# Side-chain replacements in a minibinder against a cupin domain protein

The target was a cupin domain-containing protein from Bacteroidota, or one domain of it: MRNLFYLMCLLATFISSPLLAQDKPIFTKGEKSPNVHHFGNVWLTELNPSDSIFSYGTSVAIFDPNARLDWHIHPGGQILIITDGIGYYQEKGKPKKTVKKGEVVRCLPGVEHWHGAAQKTGVTYIATSPAEKGKTIWLKKVTDEEYDGGK

The starting design was a 79-residue minibinder: QELTLEEAEANLDRVFQSFYKKQDERRVAVGLPPLSASKKAFFYGGPGKNPEVEYATEEEIAALEAAKKRRDEARARAQ

A model of the two together, with the target as the first chain:
């Protein structure tokens, strides 16, 4: 009887260790964005600012469900790499697109657009942007009708 | 008059720079620092007491759209 309990304790110890490995987000929330040009909560982290060696910056944005940026322009464009969750991307005059983990969004230079999270999930992306092409130009809020469009 | 693609892109950049100058003037007028003083390229503005100074005006949007249209037309001709 003592040897059976000893064997069962060893089996329990062995089994419990591998089951604790869980997927973790690659990125944790940084500082909450103080920017007024969005609906809902957004967290931003500058991963690598541009410099004389790399003429582009790299950042992470984490969006709560329903959170989205206003309509805007990136004069130099921007690449978004979706690392977690489900997001939306829409160019002016085109249907809203759903984007998911592993997809790349090409925010074309000078094109009016918005991006954000889906209704029930957040979204996380890495953003890369040219340093010398100019700052974001904010146009107007995304209306609820626009956000819900293309259902 | 038709622009070459290079001219249309330069014109669009000129319109962007005009917008940034006017935006900085609006910010300073309400006691905010100009965005030109910031090294951050994206997500400008802060907890906004004056959020309207952060948006393009209707006139600025029209100028941006006209410049973009000329660039798009020049790009199509160059193909």
């Amino acid at each position: 009887m003592r040897n059976l309990f000893y064997l069962m304790c060893l089996l329990a110890t062995f089994i419990s260790s591998p089951l604790l490995a869980q997927d973790k987000p690659i990125f944790t929330k940084g500082e909450k964005s103080p920017n007024v040009h969005h609906f809902g909560n957004v967290w931003l982290t500058e991963l690598n600012p541009s410099d004389s060696i790399f003429s582009y910056g790299t950042s992470v944005a984490i969006f709560d469900p329903n959170a989205r940026l206003d309509w805007h322009i990136h004069p130099g464009g921007q690449i978004l790499i979706i690392t977690d969750g489900i997001g939306y991307y829409q160019e002016k005059g085109k249907p809203k697109k759903t984007v998911k983990k592993g997809e790349v969004v090409r925010c074309l230079p000078g094109v009016e657009h918005w991006h954000g999270a889906a209704q029930k999930t957040g979204v996380t992306y890495i953003a890369t942007s040219p340093a010398e092409k100019g700052k974001t130009i904010w146009l107007k809020k995304v209306t609820d009708e626009e956000y819900d469009g293309g259902k | 008059q038709e622009l070459t693609l290079e001219e249309a892109e330069a014109n669009l950049d000129r319109v962007f720079q005009s917008f940034y100058k006017k935006q900085d003037e609006r910010r300073v007028a309400v006691g905010l620092p100009p965005l030109s003083a910031s090294k951050k390229a994206f997500f400008y503005g802060g907890p906004g007491k004056n959020p309207e100074v952060e948006y393009a005006t209707e006139e600025e949007i029209a100028a941006l759209e006209a410049a973009k249209k000329r660039r798009d037309e020049a790009r199509a001709r160059a193909q």

The site centred on target residues Lys133 to Lys141, which run from a loop through a strand, flanked by His37, Asp70 and Pro75. The binder set two helices against target Ile137, while the loop between them reached Trp138. Structures were computed, and each change's effect was inferred from a predicted interface rather than measured. Each variant was made from the best design so far, called the template.

## 1. Y20L, Y44R and E65D

Binder Tyr20 lay against target Gly134, Lys135 and Ile137 and hydrogen-bonded to the Lys135 backbone. Tyr44 grazed target Trp138, and Glu65 formed a salt bridge with target Lys92. With these replacements, predicted binding deteriorated. No reliable pose emerged, leaving the cause unresolved.

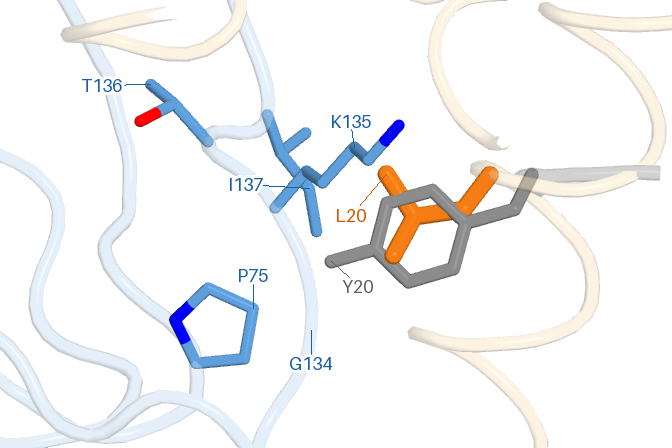
Y20L beside target Lys135 and Ile137, with the old side chain gray, the new one orange and target residues blue. In every panel, a dashed line is a polar contact in that particular model; some don't hold up in repeat predictions, and the text doesn't count them.

## 2. F42Q, G46N and Y55D

Binder Phe42 met target Ser129, Gly46 brushed target Pro34 and Val36, and Tyr55 rested against target His37 and Trp138 while hydrogen-bonding to Asp70 and Lys141. The altered complex appeared far less stable than the template's. Its pose was uncertain, but an aspartate near target Asp70 could have exchanged packing for repulsion.

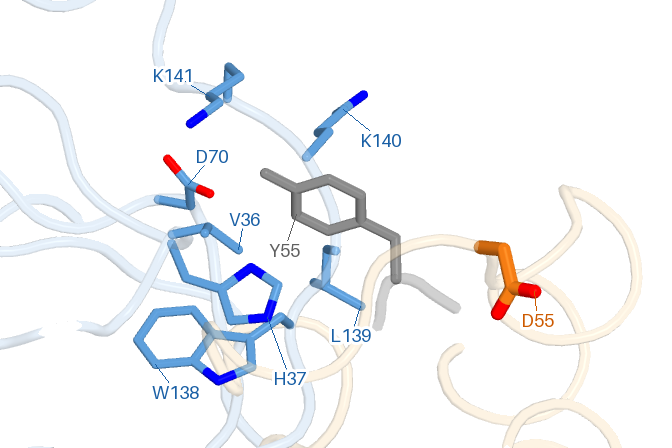
Y55D, overlaid on the template's pose, near target His37, Asp70 and Trp138.

## 3. F19N, S38P and A56M

Binder Phe19 contacted target Ile137, while the Ser38 and Ala56 backbones bonded to target Lys135 and Trp138, respectively. Predicted binding was judged far worse, with no dependable pose. Lost hydrophobic contact or a proline-distorted loop may have contributed.

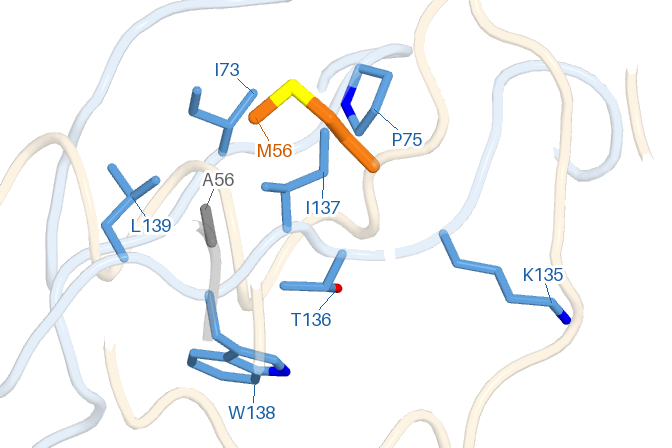
A56M, overlaid on the template's pose, near target Ile137, Trp138 and Leu139.

## 4. R71L

Binder Arg71, in the second helix, only skimmed target Pro109. With leucine there, predicted binding deteriorated sharply, and the binder could not be placed reliably. So slight a contact did not explain the loss.

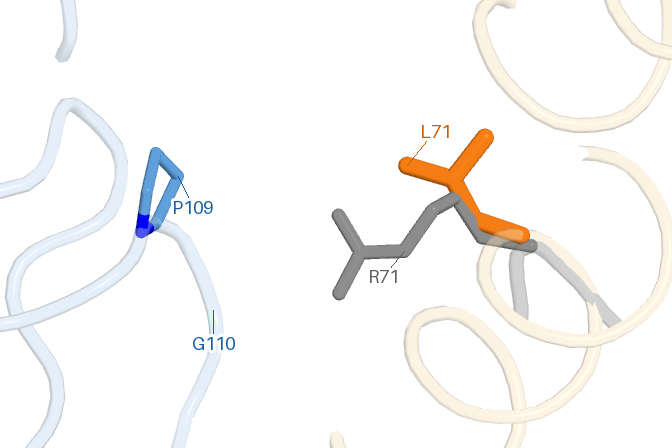
R71L, overlaid on the template's pose, near target Pro109 and Gly110.

## 5. K40Q

Binder Lys40, in the loop, bonded through its backbone to target Lys135. Carrying K40Q, the complex appeared far more stable, and this variant became the template. Gln40 kept no steady contact, although binder Glu65 now touched target Glu112. The contacts left the large gain unexplained.

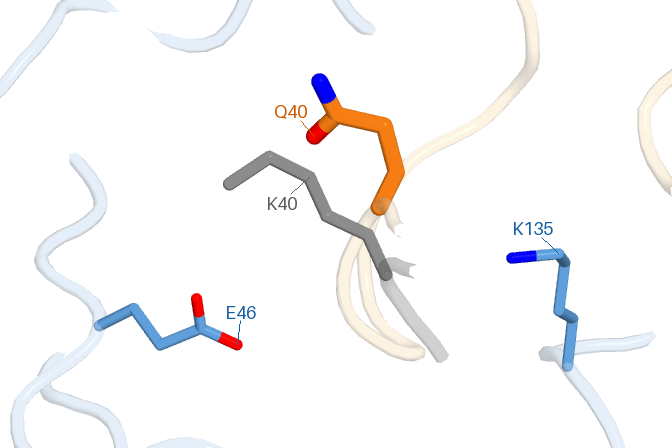
K40Q near target Glu46 and Lys135.

## 6. F19V and Y20L

In the binder's first helix, Phe19 and Tyr20 both covered target Ile137. The variant's predicted binding was judged better, and both replacements were kept. Each smaller residue still reached Ile137, though the tyrosine's hydrogen bond disappeared. Binder Asp13 gained a salt bridge to target Lys133, Gln17 bonded to that residue's backbone, and binder Phe16 shifted from target Ile137 to Gly110. Reduced bulk may have let the helix settle more favorably.

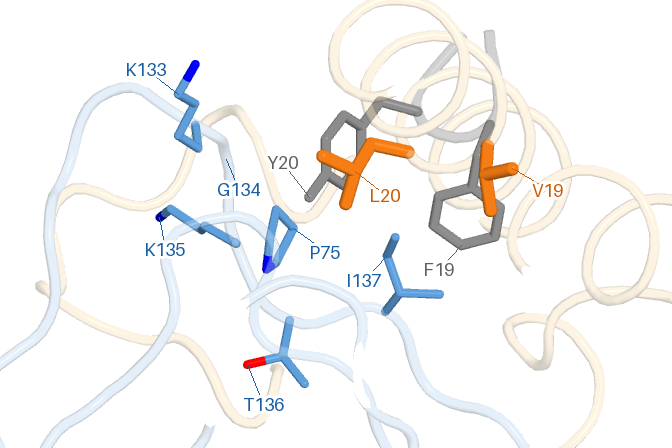
Y20L and F19V near target Lys133, Lys135 and Ile137.

## 7. D13Y, Y55I and L64I

Binder Asp13 paired with target Lys133, Tyr55 lay among target His37, Asp70 and Trp138 to Lys140, and Leu64 touched target Ile137. Predicted binding fell steeply, leaving no trustworthy pose. Removing a salt bridge and a broad aromatic contact together was a plausible cause.

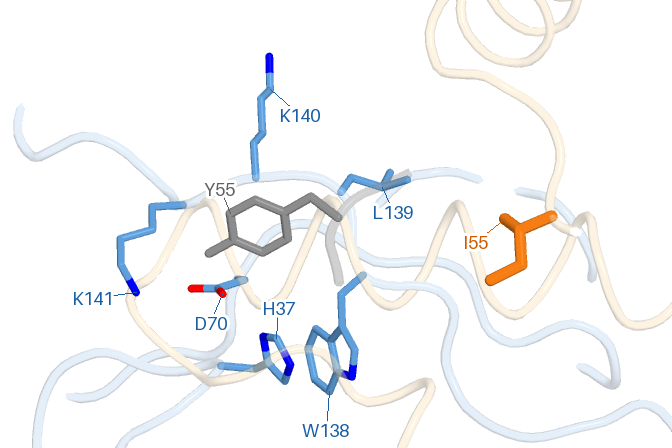
Y55I, overlaid on the template's pose, near target His37, Asp70 and Trp138.

## 8. Q40K, F43D and E54D

In the current template's loop, Gln40 made a backbone bond to target Lys135, Phe43 grazed target Trp138, and Glu54 hydrogen-bonded to target His37. Carrying all three replacements, the complex appeared more stable, and they were retained. Lys40 kept the backbone bond and formed a salt bridge with target Glu31. Asp54 held target His37 and added Trp138, while Asp43 made no lasting contact. The new contacts may have helped, but none was isolated, and lysine had earlier fared worse than glutamine here.

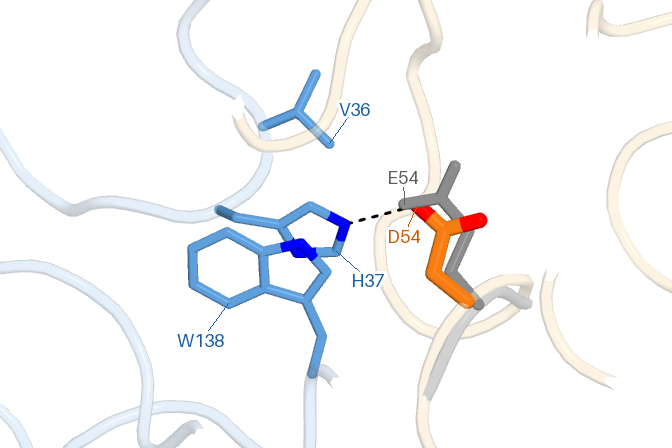
E54D near target Val36, His37 and Trp138.

## 9. F16W, F42R and I61K

Binder Phe16 sat against target Pro75 and Gly110, Phe42 against target Leu44 and Ser59, and Ile61 against target Leu139. Modelled binding was judged far worse, and the pose was unresolved. The larger ring may have crowded its niche, or the new charges may have suited the leucines poorly.

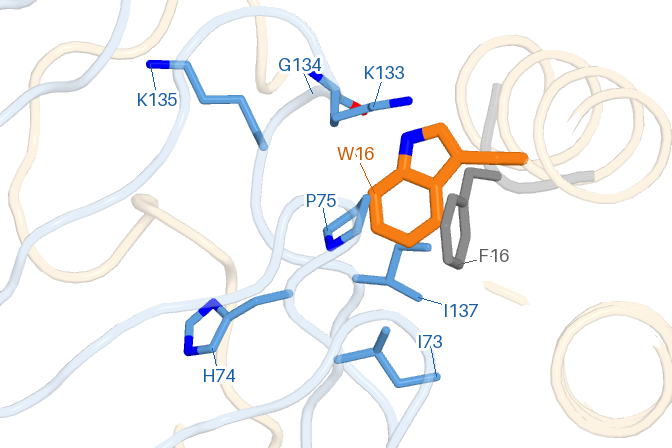
F16W, overlaid on the template's pose, near target Pro75 and Ile137.

## 10. L20Y and L35A

Binder Leu20 lay on target Gly134, Lys135 and Ile137, while Leu35 brushed target Lys135 and Trp138. Predicted binding deteriorated. Tyr20 regained its hydrogen bond, but binder Gln17 and Gln23 lost theirs to the backbones of target Lys133 and Thr136, and binder Phe16 returned to Ile137. This partial reversal of variant 6 suggested that tyrosine's bulk displaced the helix, although L35A may have contributed.

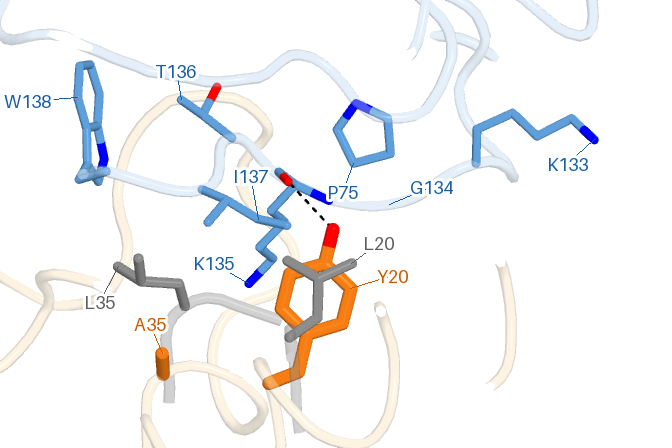
L20Y and L35A along target Lys133 to Trp138.

## 11. Y55I

Binder Tyr55 spanned target His37 and Trp138 to Lys140, hydrogen-bonding to Asp70. Carrying Y55I alone, the complex appeared less stable than the template's. Ile55 reached only target Leu139, and binder Gln23 lost its bonds to the target backbone. Hydrophobicity apparently could not substitute for the ring and hydroxyl.

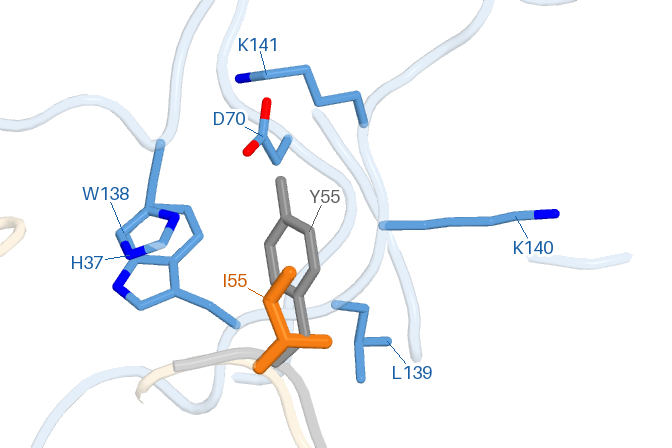
Y55I near target His37, Asp70 and Leu139.

## 12. Q17D and Y55S

Binder Gln17 bonded to the target Lys133 backbone, and Tyr55 filled its site beside target Asp70. Predicted binding was judged far worse. Asp17 had no stable partner, Ser55 merely bonded to the target Leu139 backbone, and binder Gln23 again lost its bonds. Two anchoring points had probably weakened together, since aspartate lacks glutamine's hydrogen-bond donor and serine has no ring.

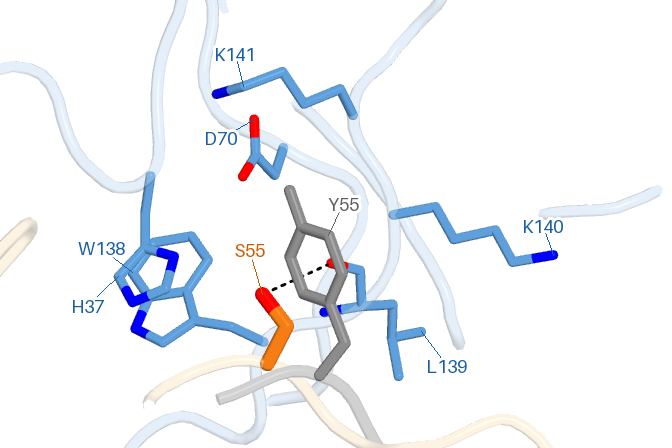
Y55S near target Asp70, Trp138 and Leu139.

## 13. D13N

Binder Asp13 formed a salt bridge with target Lys133. With the neutral amide, predicted binding held steady, and the template stayed unchanged. Asn13 scarcely reached the lysine, implying that the charge pair added little.

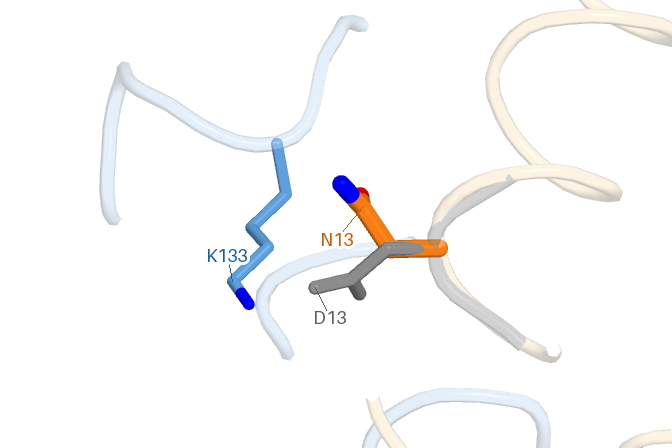
D13N beside target Lys133.

## 14. Y44F and A56V

Binder Tyr44 leaned on target Trp138, with which Ala56 shared a backbone hydrogen bond. Carrying both replacements, the complex appeared less stable. Yet Phe44 added target His38, Val42, Leu44 and Leu69, and Val56 added target Ile137 and Leu139, while binder Glu65 left target Glu112. The contacts offered no clear explanation, and more packing did not guarantee a better prediction.

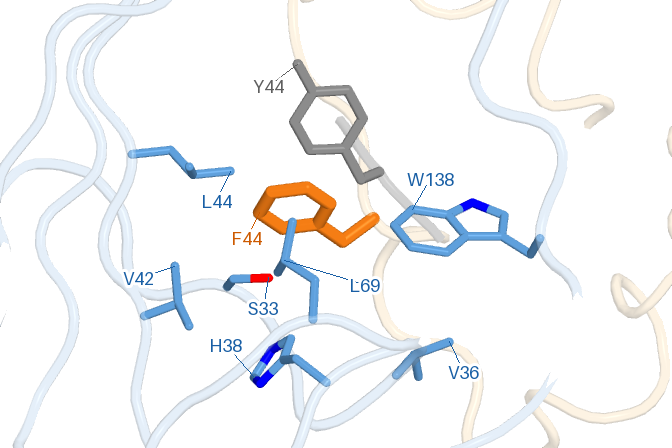
Y44F among target His38, Val42, Leu44, Leu69 and Trp138.

## 15. R71K

Binder Arg71 now hydrogen-bonded to the backbone of target Pro109. The variant's predicted binding was judged equivalent, and arginine was kept. Lys71 made no persistent contact, so the bond seemed dispensable. Given the leucine result, a positive or polar side chain may have mattered more.

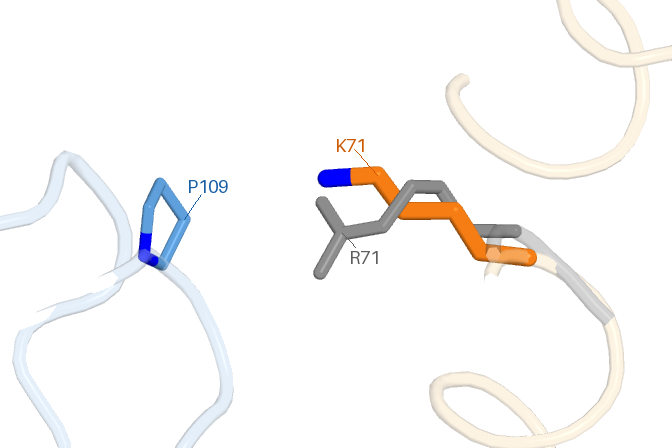
R71K beside target Pro109.

## 16. L20R

Binder Leu20 covered target Gly134, Lys135 and Ile137. With arginine, predicted binding weakened. Arg20 only skimmed target Lys133 to Lys135, and binder Gln17 and Gln23 lost their bonds to the target backbone. A long cation probably fitted poorly beside two lysines.

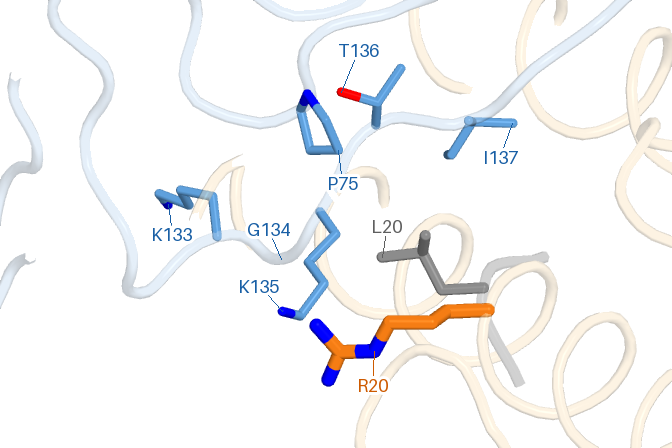
L20R near target Lys133, Lys135 and Ile137.

## 17. F42Q

Binder Phe42 rested on target Leu44 and Ser59. Carrying F42Q, the complex appeared about as stable as the template's, and the replacement was not adopted. Gln42 touched and hydrogen-bonded to Ser59, perhaps offsetting the lost leucine contact.

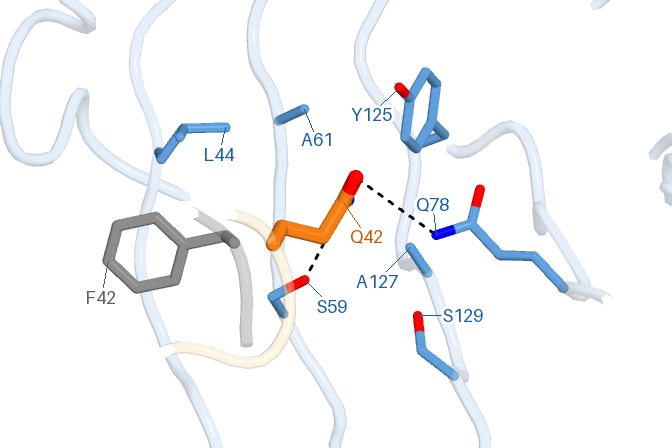
F42Q near target Leu44 and Ser59.

## The best design and the target's preferences

Variant 8 ranked highest, with predicted binding far better than the start's. It carried F19V, Y20L, F43D and E54D, position 40 having returned to lysine: QELTLEEAEANLDRVFQSVLKKQDERRVAVGLPPLSASKKAFDYGGPGKNPEVDYATEEEIAALEAAKKRRDEARARAQ

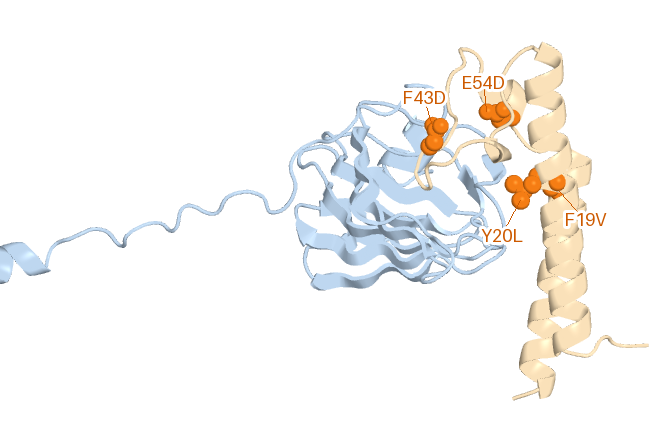
The final complex, with the target pale blue, the binder pale orange and side chains differing from the start as orange spheres.

The predictions favored a binder that surrounded target Ile137 and Leu139 with aliphatic side chains: Val19 and Leu20, alongside Ile61 and Leu64, which were never varied alone. Compact hydrophobic residues at 19 and 20 seemed to let binder Gln17 and Gln23 bond to the target backbone, with Phe16 against target Pro75. In the binder's loop, the predictions favored tyrosine at 55, against target His37, Asp70 and Trp138, flanked in the best design by Asp54 and a backbone-paired Ala56.

Binder position 13 tolerated asparagine, 42 glutamine and 71 lysine, while the preference at 40 remained unsettled. The predictions argued against tyrosine or arginine at 20, leucine at 71, Y44F combined with A56V, and every tested removal of the ring at 55.